Biochemist: The target is a glycosyl hydrolase family 59 C-terminal lectin domain-containing protein, possibly just one domain of it: MLVTCDVFMENVKSGGVFVAARVDKGGQLVRSATGVFFWVFANGSYKVTNDLAGQLVLAEGLSGTRPFDWHNLSLYVKGQSAYGMLDGRQLWNVTGVSSPKNGWAAIGTYSFELAQFDNFNVLAE

The starting binder is a nanobody: QVQLVETGGGLVQPGGSLRLSCTASGFTISDYLMTWYRQAPGKQRELVAVIFNDGGYTNYTDSVRGRFTISRDNTKNMVYLQMNSLKPEDTAVYYCNVAAVRSWGQGTQVTVSS

In silico complex, binder last:
């Protein structure tokens, strides 16, 4: 599964956005959702989590992402491996992903933020 | 200075084939995921095909799967789209792109008409 989206953060202090795959919950139960979440933040960092709440961190580091700039996030999941690309270049990879094999693709924001999303695409294989 | 130039479009009958080429300049595509998009009149631009930097993964939107093949030649800094079994619904301007570039070039017109 490949999940790709263009993202534009507008909160210069605490802005953040994510793309996700294998998300197991939505609606009223979304706070407890698990899946593979690829976050980028206005402070130029990234995070990979196994849950929406961010309690299980799989990877983190520097992304160079900035607010008021368009970035592309691409997330590829295959078996127990996941790969993240920023602006077309690989940023991270991880193994041992414990999320369900099936689930939703998702996009969203960190906390209460204003963001723009464009070109959201999900490719099943 | 990033520039992507699409060529190879034209008028073709249903069932025909075309091969699109994308020439990149101002950067080296060898580290980048590359994408073909298309836009028909009055419609939103849609993703058609994607290829990873090393060509080890390709994928397609459902409407073209099995008919179109994306490929790349990193030594020539080029990306290709082989389009077979063309249908009138494939009529659009086709663009190649590197992710997050939002300044689109001219594209190449593909017209499938009987």
């Amino acid at each position: 599964m490949l999940v790709t989206c263009d993202v534009f953060m507008e909160n210069v202090k605490s802005g953040g956005v994510f793309v996700a795959a294998r998300v197991d919950k939505g609606g009223q139960l979304v706070r407890s959702a698990t899946g593979v979440f690829f976050w980028v933040f206005a402070n130029g960092s990234y995070k990979v989590t196994n849950d929406l709440a961010g309690q299980l961190v799989l990877a983190e580091g520097l992304s160079g992402t900035r607010p008021f700039d368009w970035h592309n996030l691409s997330l590829y999941v295959k078996g127990q491996s996941a790969y993240g690309m920023l602006d077309g270049r690989q940023l991270w990879n991880v193994t041992g992903v414990s999320s369900p094999k099936n689930g939703w693709a998702a996009i969203g924001t960190y906390s209460f933020e204003l963001a723009q999303f464009d070109n959201f695409n999900v490719l099943a294989e | 200075q990033v520039q992507l130039v699409e060529t190879g479009g034209g008028l073709v009958q249903p069932g025909g084939s075309l091969r699109l080429s994308c020439t990149a300049s101002g950067f080296t595509i060898s580290d980048y995921l590359m994408t073909w998009y298309r836009q028909a009149p009055g419609k939103q631009r849609e993703l058609v095909a994607v290829i990873f930097n090393d060509g080890g993964y390709t994928n397609y939107t459902d409407s073209v799967r099995g008919r179109f093949t994306i490929s790349r030649d990193n030594t020539k800094n080029m990306v290709y789209l082989q389009m077979n079994s063309l249908k009138p619904e494939d009529t659009a301007v086709y663009y190649c792109n590197v992710a997050a570039v939002r300044s689109w070039g001219q594209g190449t017109q593909v017209t499938v008409s009987s």

Where do they meet?

Structural biologist: On target strands bearing Leu2, Asn72, Tyr76, Met85, Arg89 and Leu123, and loops bearing Trp70, Asp87, Gly88 and Glu125. Numbering is sequential along each chain, not an antibody scheme. All structures and effects of sequence changes here come from computation, not measurement.

Biochemist: What does the mutant Leu33Ile + Phe52Leu do?

Structural biologist: Binder Leu33, in CDR1, rests against target Met85 and Gly88, with a backbone hydrogen bond to Gly88. Phe52, in CDR2, lies against target Tyr76 and Met85. The pair is predicted to diminish binding sharply, and no reliable pose emerges. Both side chains stay hydrophobic, so shape may matter, but neither replacement can be blamed alone.

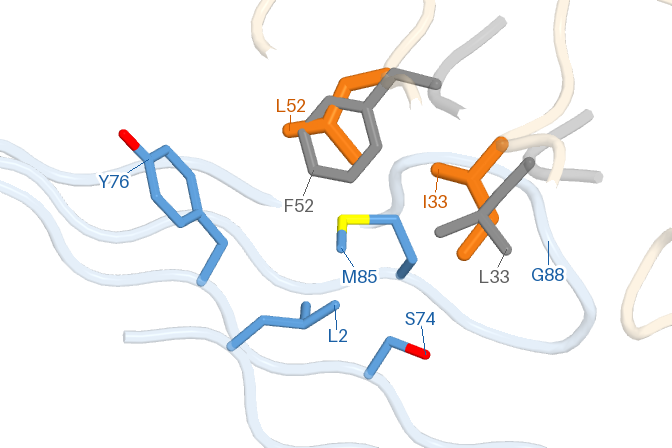
Leu33Ile + Phe52Leu near target Tyr76, Met85 and Gly88, with old side chains gray, new ones orange and target residues blue. In every panel, a dashed line is a polar contact in that particular model; a bond that most other predictions lack is treated as absent in the text.

Biochemist: And Asn59Asp in CDR2?

Structural biologist: Asn59 touches target Leu123. Binding is predicted to diminish greatly, leaving the pose uncertain. A negative charge may sit poorly beside that leucine and the nearby target Glu125.

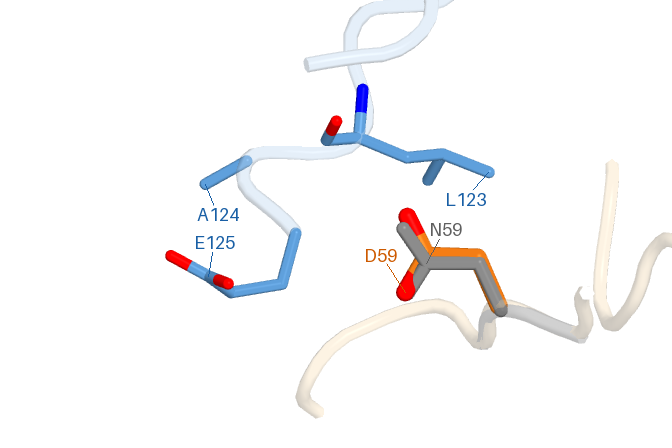
Asn59Asp, overlaid on the earlier pose, beside target Leu123 and Glu125.

Biochemist: What about Tyr57Val, in the same loop?

Structural biologist: Tyr57 leans on target Leu2 and Tyr76. Predicted binding is essentially unchanged. Valine keeps only the Tyr76 contact, suggesting that the ring is dispensable. The starting design remains the running best.

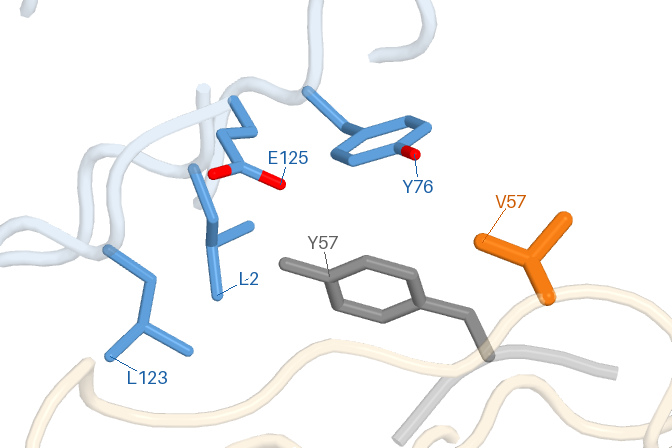
Tyr57Val with target Leu2 and Tyr76.

Biochemist: How does Tyr32His fare in CDR1?

Structural biologist: Tyr32 lies against target Gly88 and Arg89. Histidine is predicted to diminish binding. Its pose is too uncertain to supply contacts or a reason.

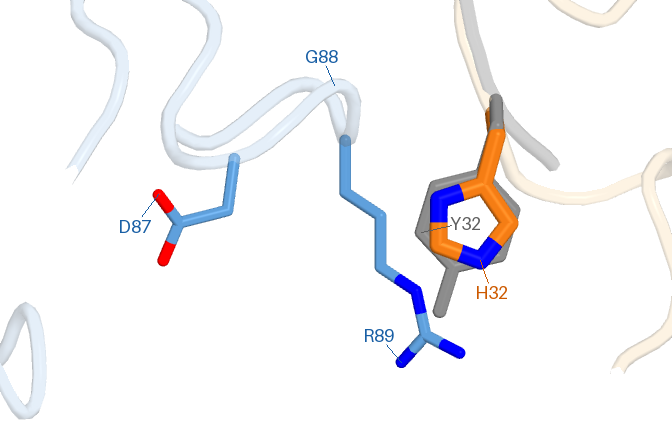
Tyr32His near target Asp87, Gly88 and Arg89.

Biochemist: And Phe52Tyr?

Structural biologist: That adds a hydroxyl to the ring touching target Tyr76 and Met85. The prediction is diminished binding, without a dependable pose. Perhaps this largely hydrophobic patch offers the hydroxyl no partner to compensate for lost water.

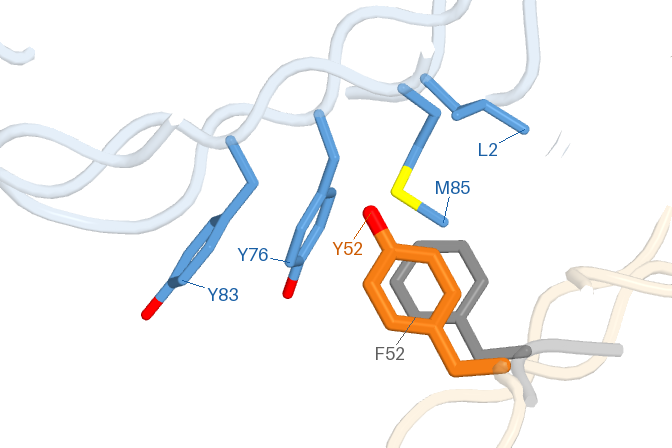
Phe52Tyr among target Leu2, Tyr76, Tyr83 and Met85.

Biochemist: What happens with Ala100Pro in CDR3?

Structural biologist: Ala100 sits against target His71, Asn72 and Asp87. Proline is predicted to boost binding, making this the running best. It keeps those contacts and adds target Asp6 and Trp70, while binder Val101 gains a backbone hydrogen bond to Asp6. The ring probably fills space and steadies the loop, outweighing looser packing at binder positions 32 and 33.

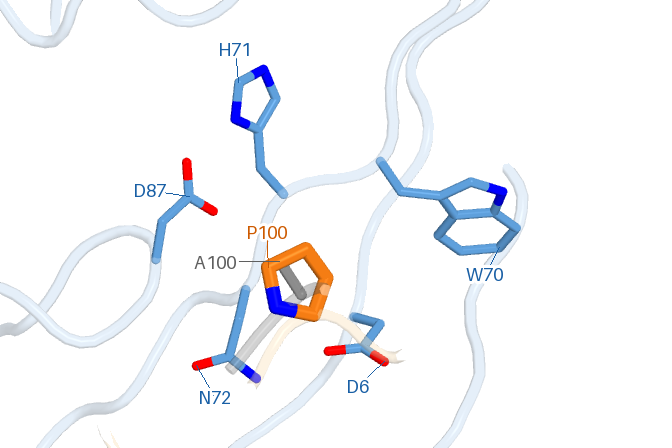
Ala100Pro with target Asp6, Trp70, His71, Asn72 and Asp87.

Biochemist: Then Tyr32Lys on that background?

Structural biologist: Tyr32 now only grazes target Asp87, Gly88 and Arg89. This replacement boosts predicted binding and joins Pro100 in the running best. Lysine merely brushes Asp87, so contacts explain little, though attraction between opposite charges might contribute.

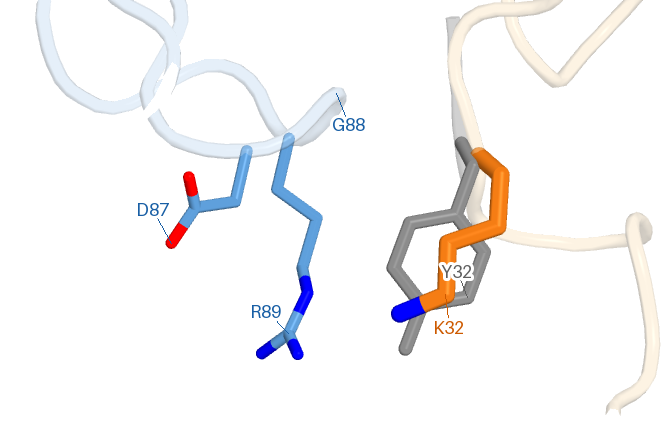
Tyr32Lys beside target Asp87, Gly88 and Arg89.

Biochemist: What does Asn59Leu do?

Structural biologist: Here Asn59 touches target Leu123 and Glu125. Leucine is predicted to diminish binding. It contacts target Leu2, Tyr76 and Leu123, but binder Arg65 loses its salt bridge to Glu125, Pro100 leaves target Trp70, and binder Lys32 nears the like-charged target Arg89. The extra hydrophobic packing may come at the cost of shifting the binder.

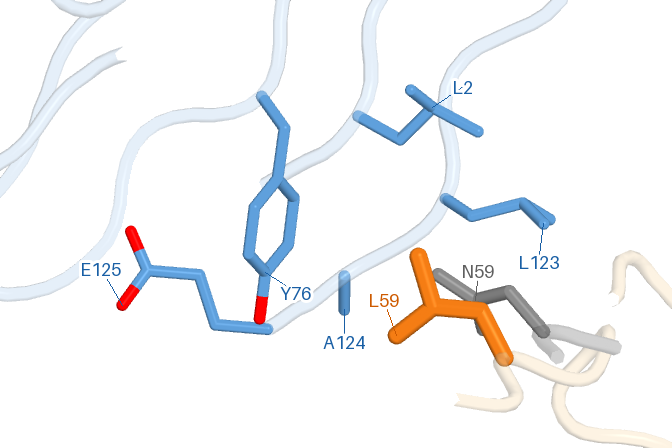
Asn59Leu with target Leu2, Tyr76, Leu123 and Glu125.

Biochemist: And Val101Thr in CDR3?

Structural biologist: Val101 hydrogen-bonds through its backbone to target Asp6. Predicted binding diminishes with threonine. That bond survives and another forms to target Asn119, so the contacts leave the decline unexplained.

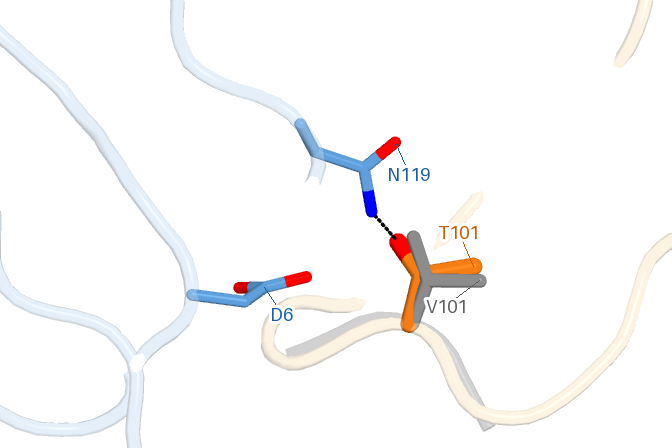
Val101Thr near target Asp6 and Asn119.

Biochemist: How about Tyr57Lys + Pro100Lys?

Structural biologist: Tyr57 touches target Leu2 and Tyr76 and hydrogen-bonds to the backbone of Glu125. Pro100 nestles among target Asp6, Trp70, His71, Asn72 and Asp87. Together the lysines are predicted to diminish binding severely, with no credible pose. A long, flexible chain may not suit proline's niche despite the nearby acids, but the two effects cannot be separated.

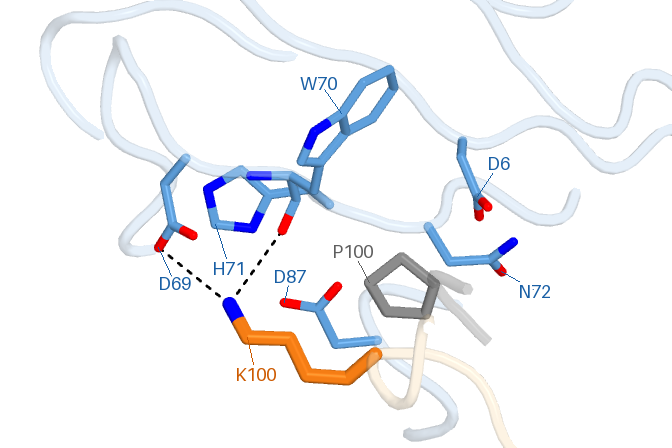
Pro100Lys among target Asp6, Trp70, His71, Asn72 and Asp87.

Biochemist: And Pro100Ser alone?

Structural biologist: It removes the ring from that same niche. The result is greatly diminished predicted binding. Serine only skims target Trp70, His71, Asn72 and Asp87. Binder Val101 loses its bond to Asp6 and Arg65 its salt bridge, although Leu33 regains contacts. Proline's packing and rigidity both seem to be missed.

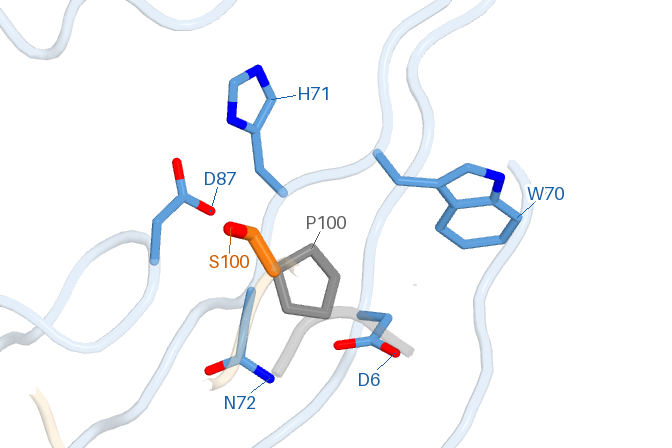
Pro100Ser with target Asp6, Trp70, His71, Asn72 and Asp87.

Biochemist: What comes of Phe52Ile + Tyr57Arg?

Structural biologist: Phe52 now contacts target Leu2, Tyr83 and Met85, while Tyr57 meets Leu2, Tyr76 and Glu125. Predicted binding holds about steady, and the running best stays. Ile52 keeps Met85, and Arg57 packs against and hydrogen-bonds to Tyr83. Binder Asn59 reaches target Leu2, while Arg65 loses its salt bridge. Gains and losses plausibly cancel.

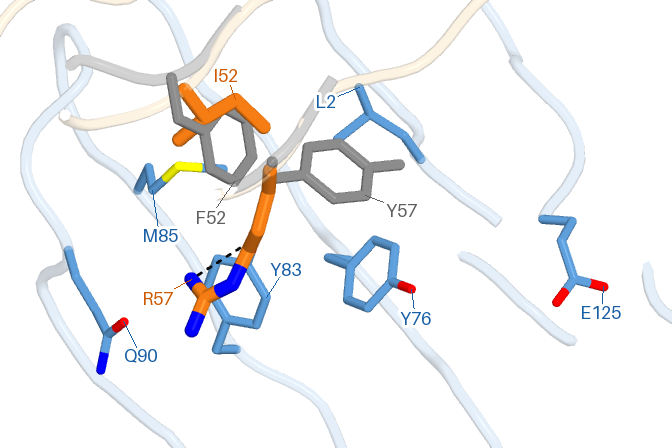
Phe52Ile + Tyr57Arg near target Leu2, Tyr76, Tyr83 and Met85.

Biochemist: What about Pro100Leu?

Structural biologist: Proline's place against target Asp6, Trp70, His71, Asn72 and Asp87 goes to a larger hydrophobic residue. This is predicted to diminish binding steeply, and no trustworthy pose results. Alongside serine, it suggests that the site needs proline's compact shape and backbone restraint, beyond smallness or hydrophobicity alone.

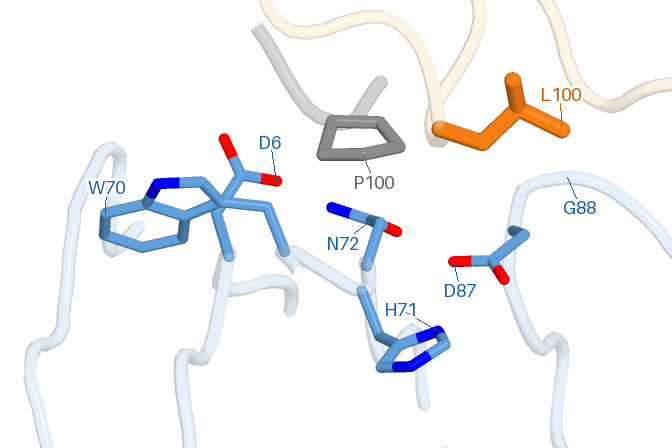
Pro100Leu beside target Asp6, Trp70, His71, Asn72 and Asp87.

Biochemist: And Leu33Asp + Val50Ala?

Structural biologist: Leu33 lightly touches target Asn72, Ser74 and Gly88, and Val50, in CDR2, just reaches target Leu2 and Leu123. The mutant is predicted to diminish binding drastically, and its placement is unresolved. Burying a charge near target Met85, trimming hydrophobic bulk, or both could be responsible.

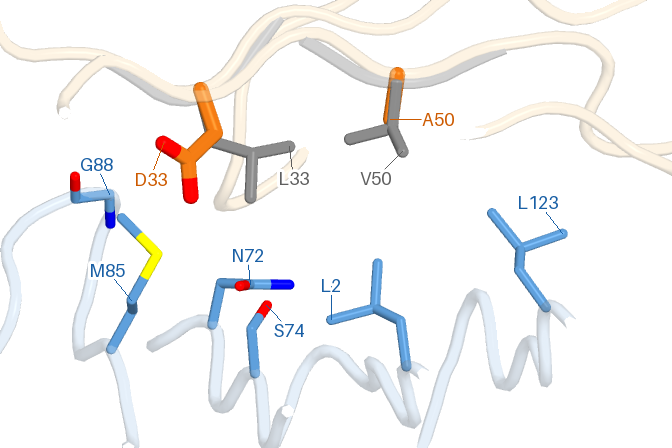
Leu33Asp + Val50Ala, overlaid on the earlier pose, near target Leu2, Met85, Gly88 and Leu123.

Biochemist: What does Asn59Asp do with Lys32 and Pro100 present?

Structural biologist: Asn59 lies against target Leu123 and Glu125 in this background. Aspartate again diminishes predicted binding, though less severely. It retains Leu123 but puts its negative charge close to Glu125, making repulsion a likely cause.

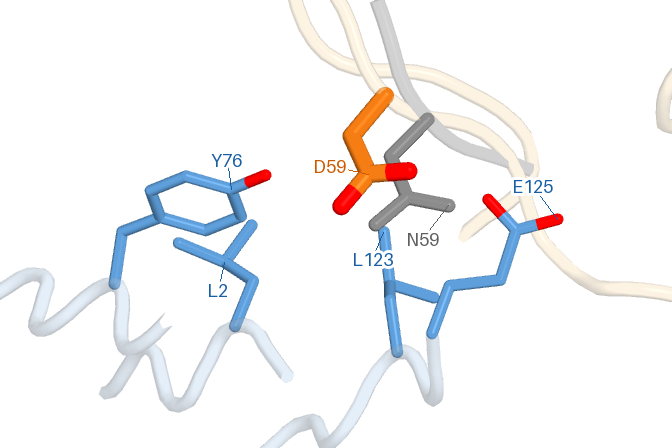
Asn59Asp with target Leu123 and Glu125.

Biochemist: And Tyr57Asn?

Structural biologist: Tyr57 has its contacts with target Leu2, Tyr76 and the Glu125 backbone. Binding is predicted to diminish. Asparagine trades them for a hydrogen bond to target Tyr83. Binder Asn53 and Val101 gain contacts, but Arg65 loses its salt bridge. Valine and arginine each packed against a target tyrosine, so losing such packing may be the cost.

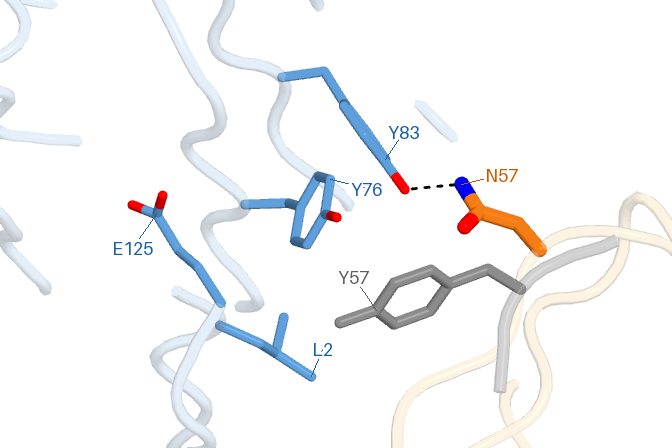
Tyr57Asn near target Leu2, Tyr76, Tyr83 and Glu125.

Biochemist: How does Leu33Met + Ala99Pro fare?

Structural biologist: Leu33 makes only glancing contact with target Asn72, Ser74 and Gly88, and Ala99, in CDR3, touches Asn72. The pair is predicted to boost binding and becomes the running best. Met33 restores packing against target Met85 and Gly88 and the backbone bond to Gly88, while Pro99 keeps Asn72. Binder Lys32 now hydrogen-bonds to the backbone of target Asp87, and Phe52 regains Tyr76. Methionine's flexible reach and a stiffer CDR3 could both help, but neither is isolated.

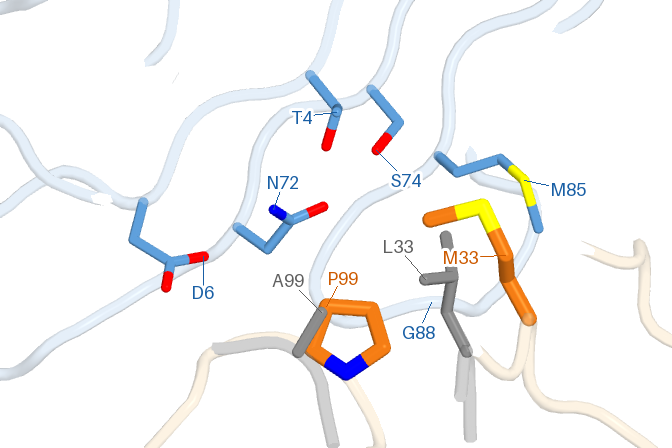
Leu33Met + Ala99Pro with target Asn72, Ser74, Met85 and Gly88.

Biochemist: Which design is best overall?

Structural biologist: The one carrying Tyr32Lys + Leu33Met + Ala99Pro + Ala100Pro, with a confidently modelled interface and predicted binding far above the start: QVQLVETGGGLVQPGGSLRLSCTASGFTISDKMMTWYRQAPGKQRELVAVIFNDGGYTNYTDSVRGRFTISRDNTKNMVYLQMNSLKPEDTAVYYCNVPPVRSWGQGTQVTVSS

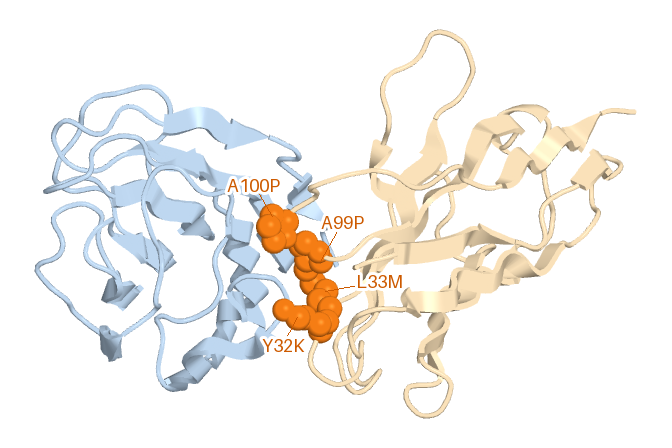
The final complex, with the target pale blue, the binder pale orange and changed side chains as orange spheres.

Biochemist: So what does this target want from a binder?

Structural biologist: The predictions favor proline at binder position 100, fitted against target Asp6, Trp70, His71, Asn72 and Asp87, with Val101 bonding through its backbone to Asp6. They favor Lys32 near target Asp87, and Met33 against Met85 and Gly88, adopted together with Pro99.

The target's patch of Leu2, Tyr76, Met85 and Leu123 is covered by binder Leu47, Val50, Phe52 and Tyr57. Position 52 seems to suit a nonpolar side chain, 57 tolerates some variety if it still packs, and 59 does best with neutral, polar asparagine. Binder Asp31, Arg65 and Arg102 form modelled salt bridges to target Arg89, Glu125 and Asp69 respectively, though none was varied.

The predictions disfavor serine or leucine at 100, aspartate or leucine at 59, tyrosine at 52, histidine at 32, asparagine at 57 and threonine at 101. An added hydrogen bond or hydrophobic contact does not by itself ensure better predicted binding.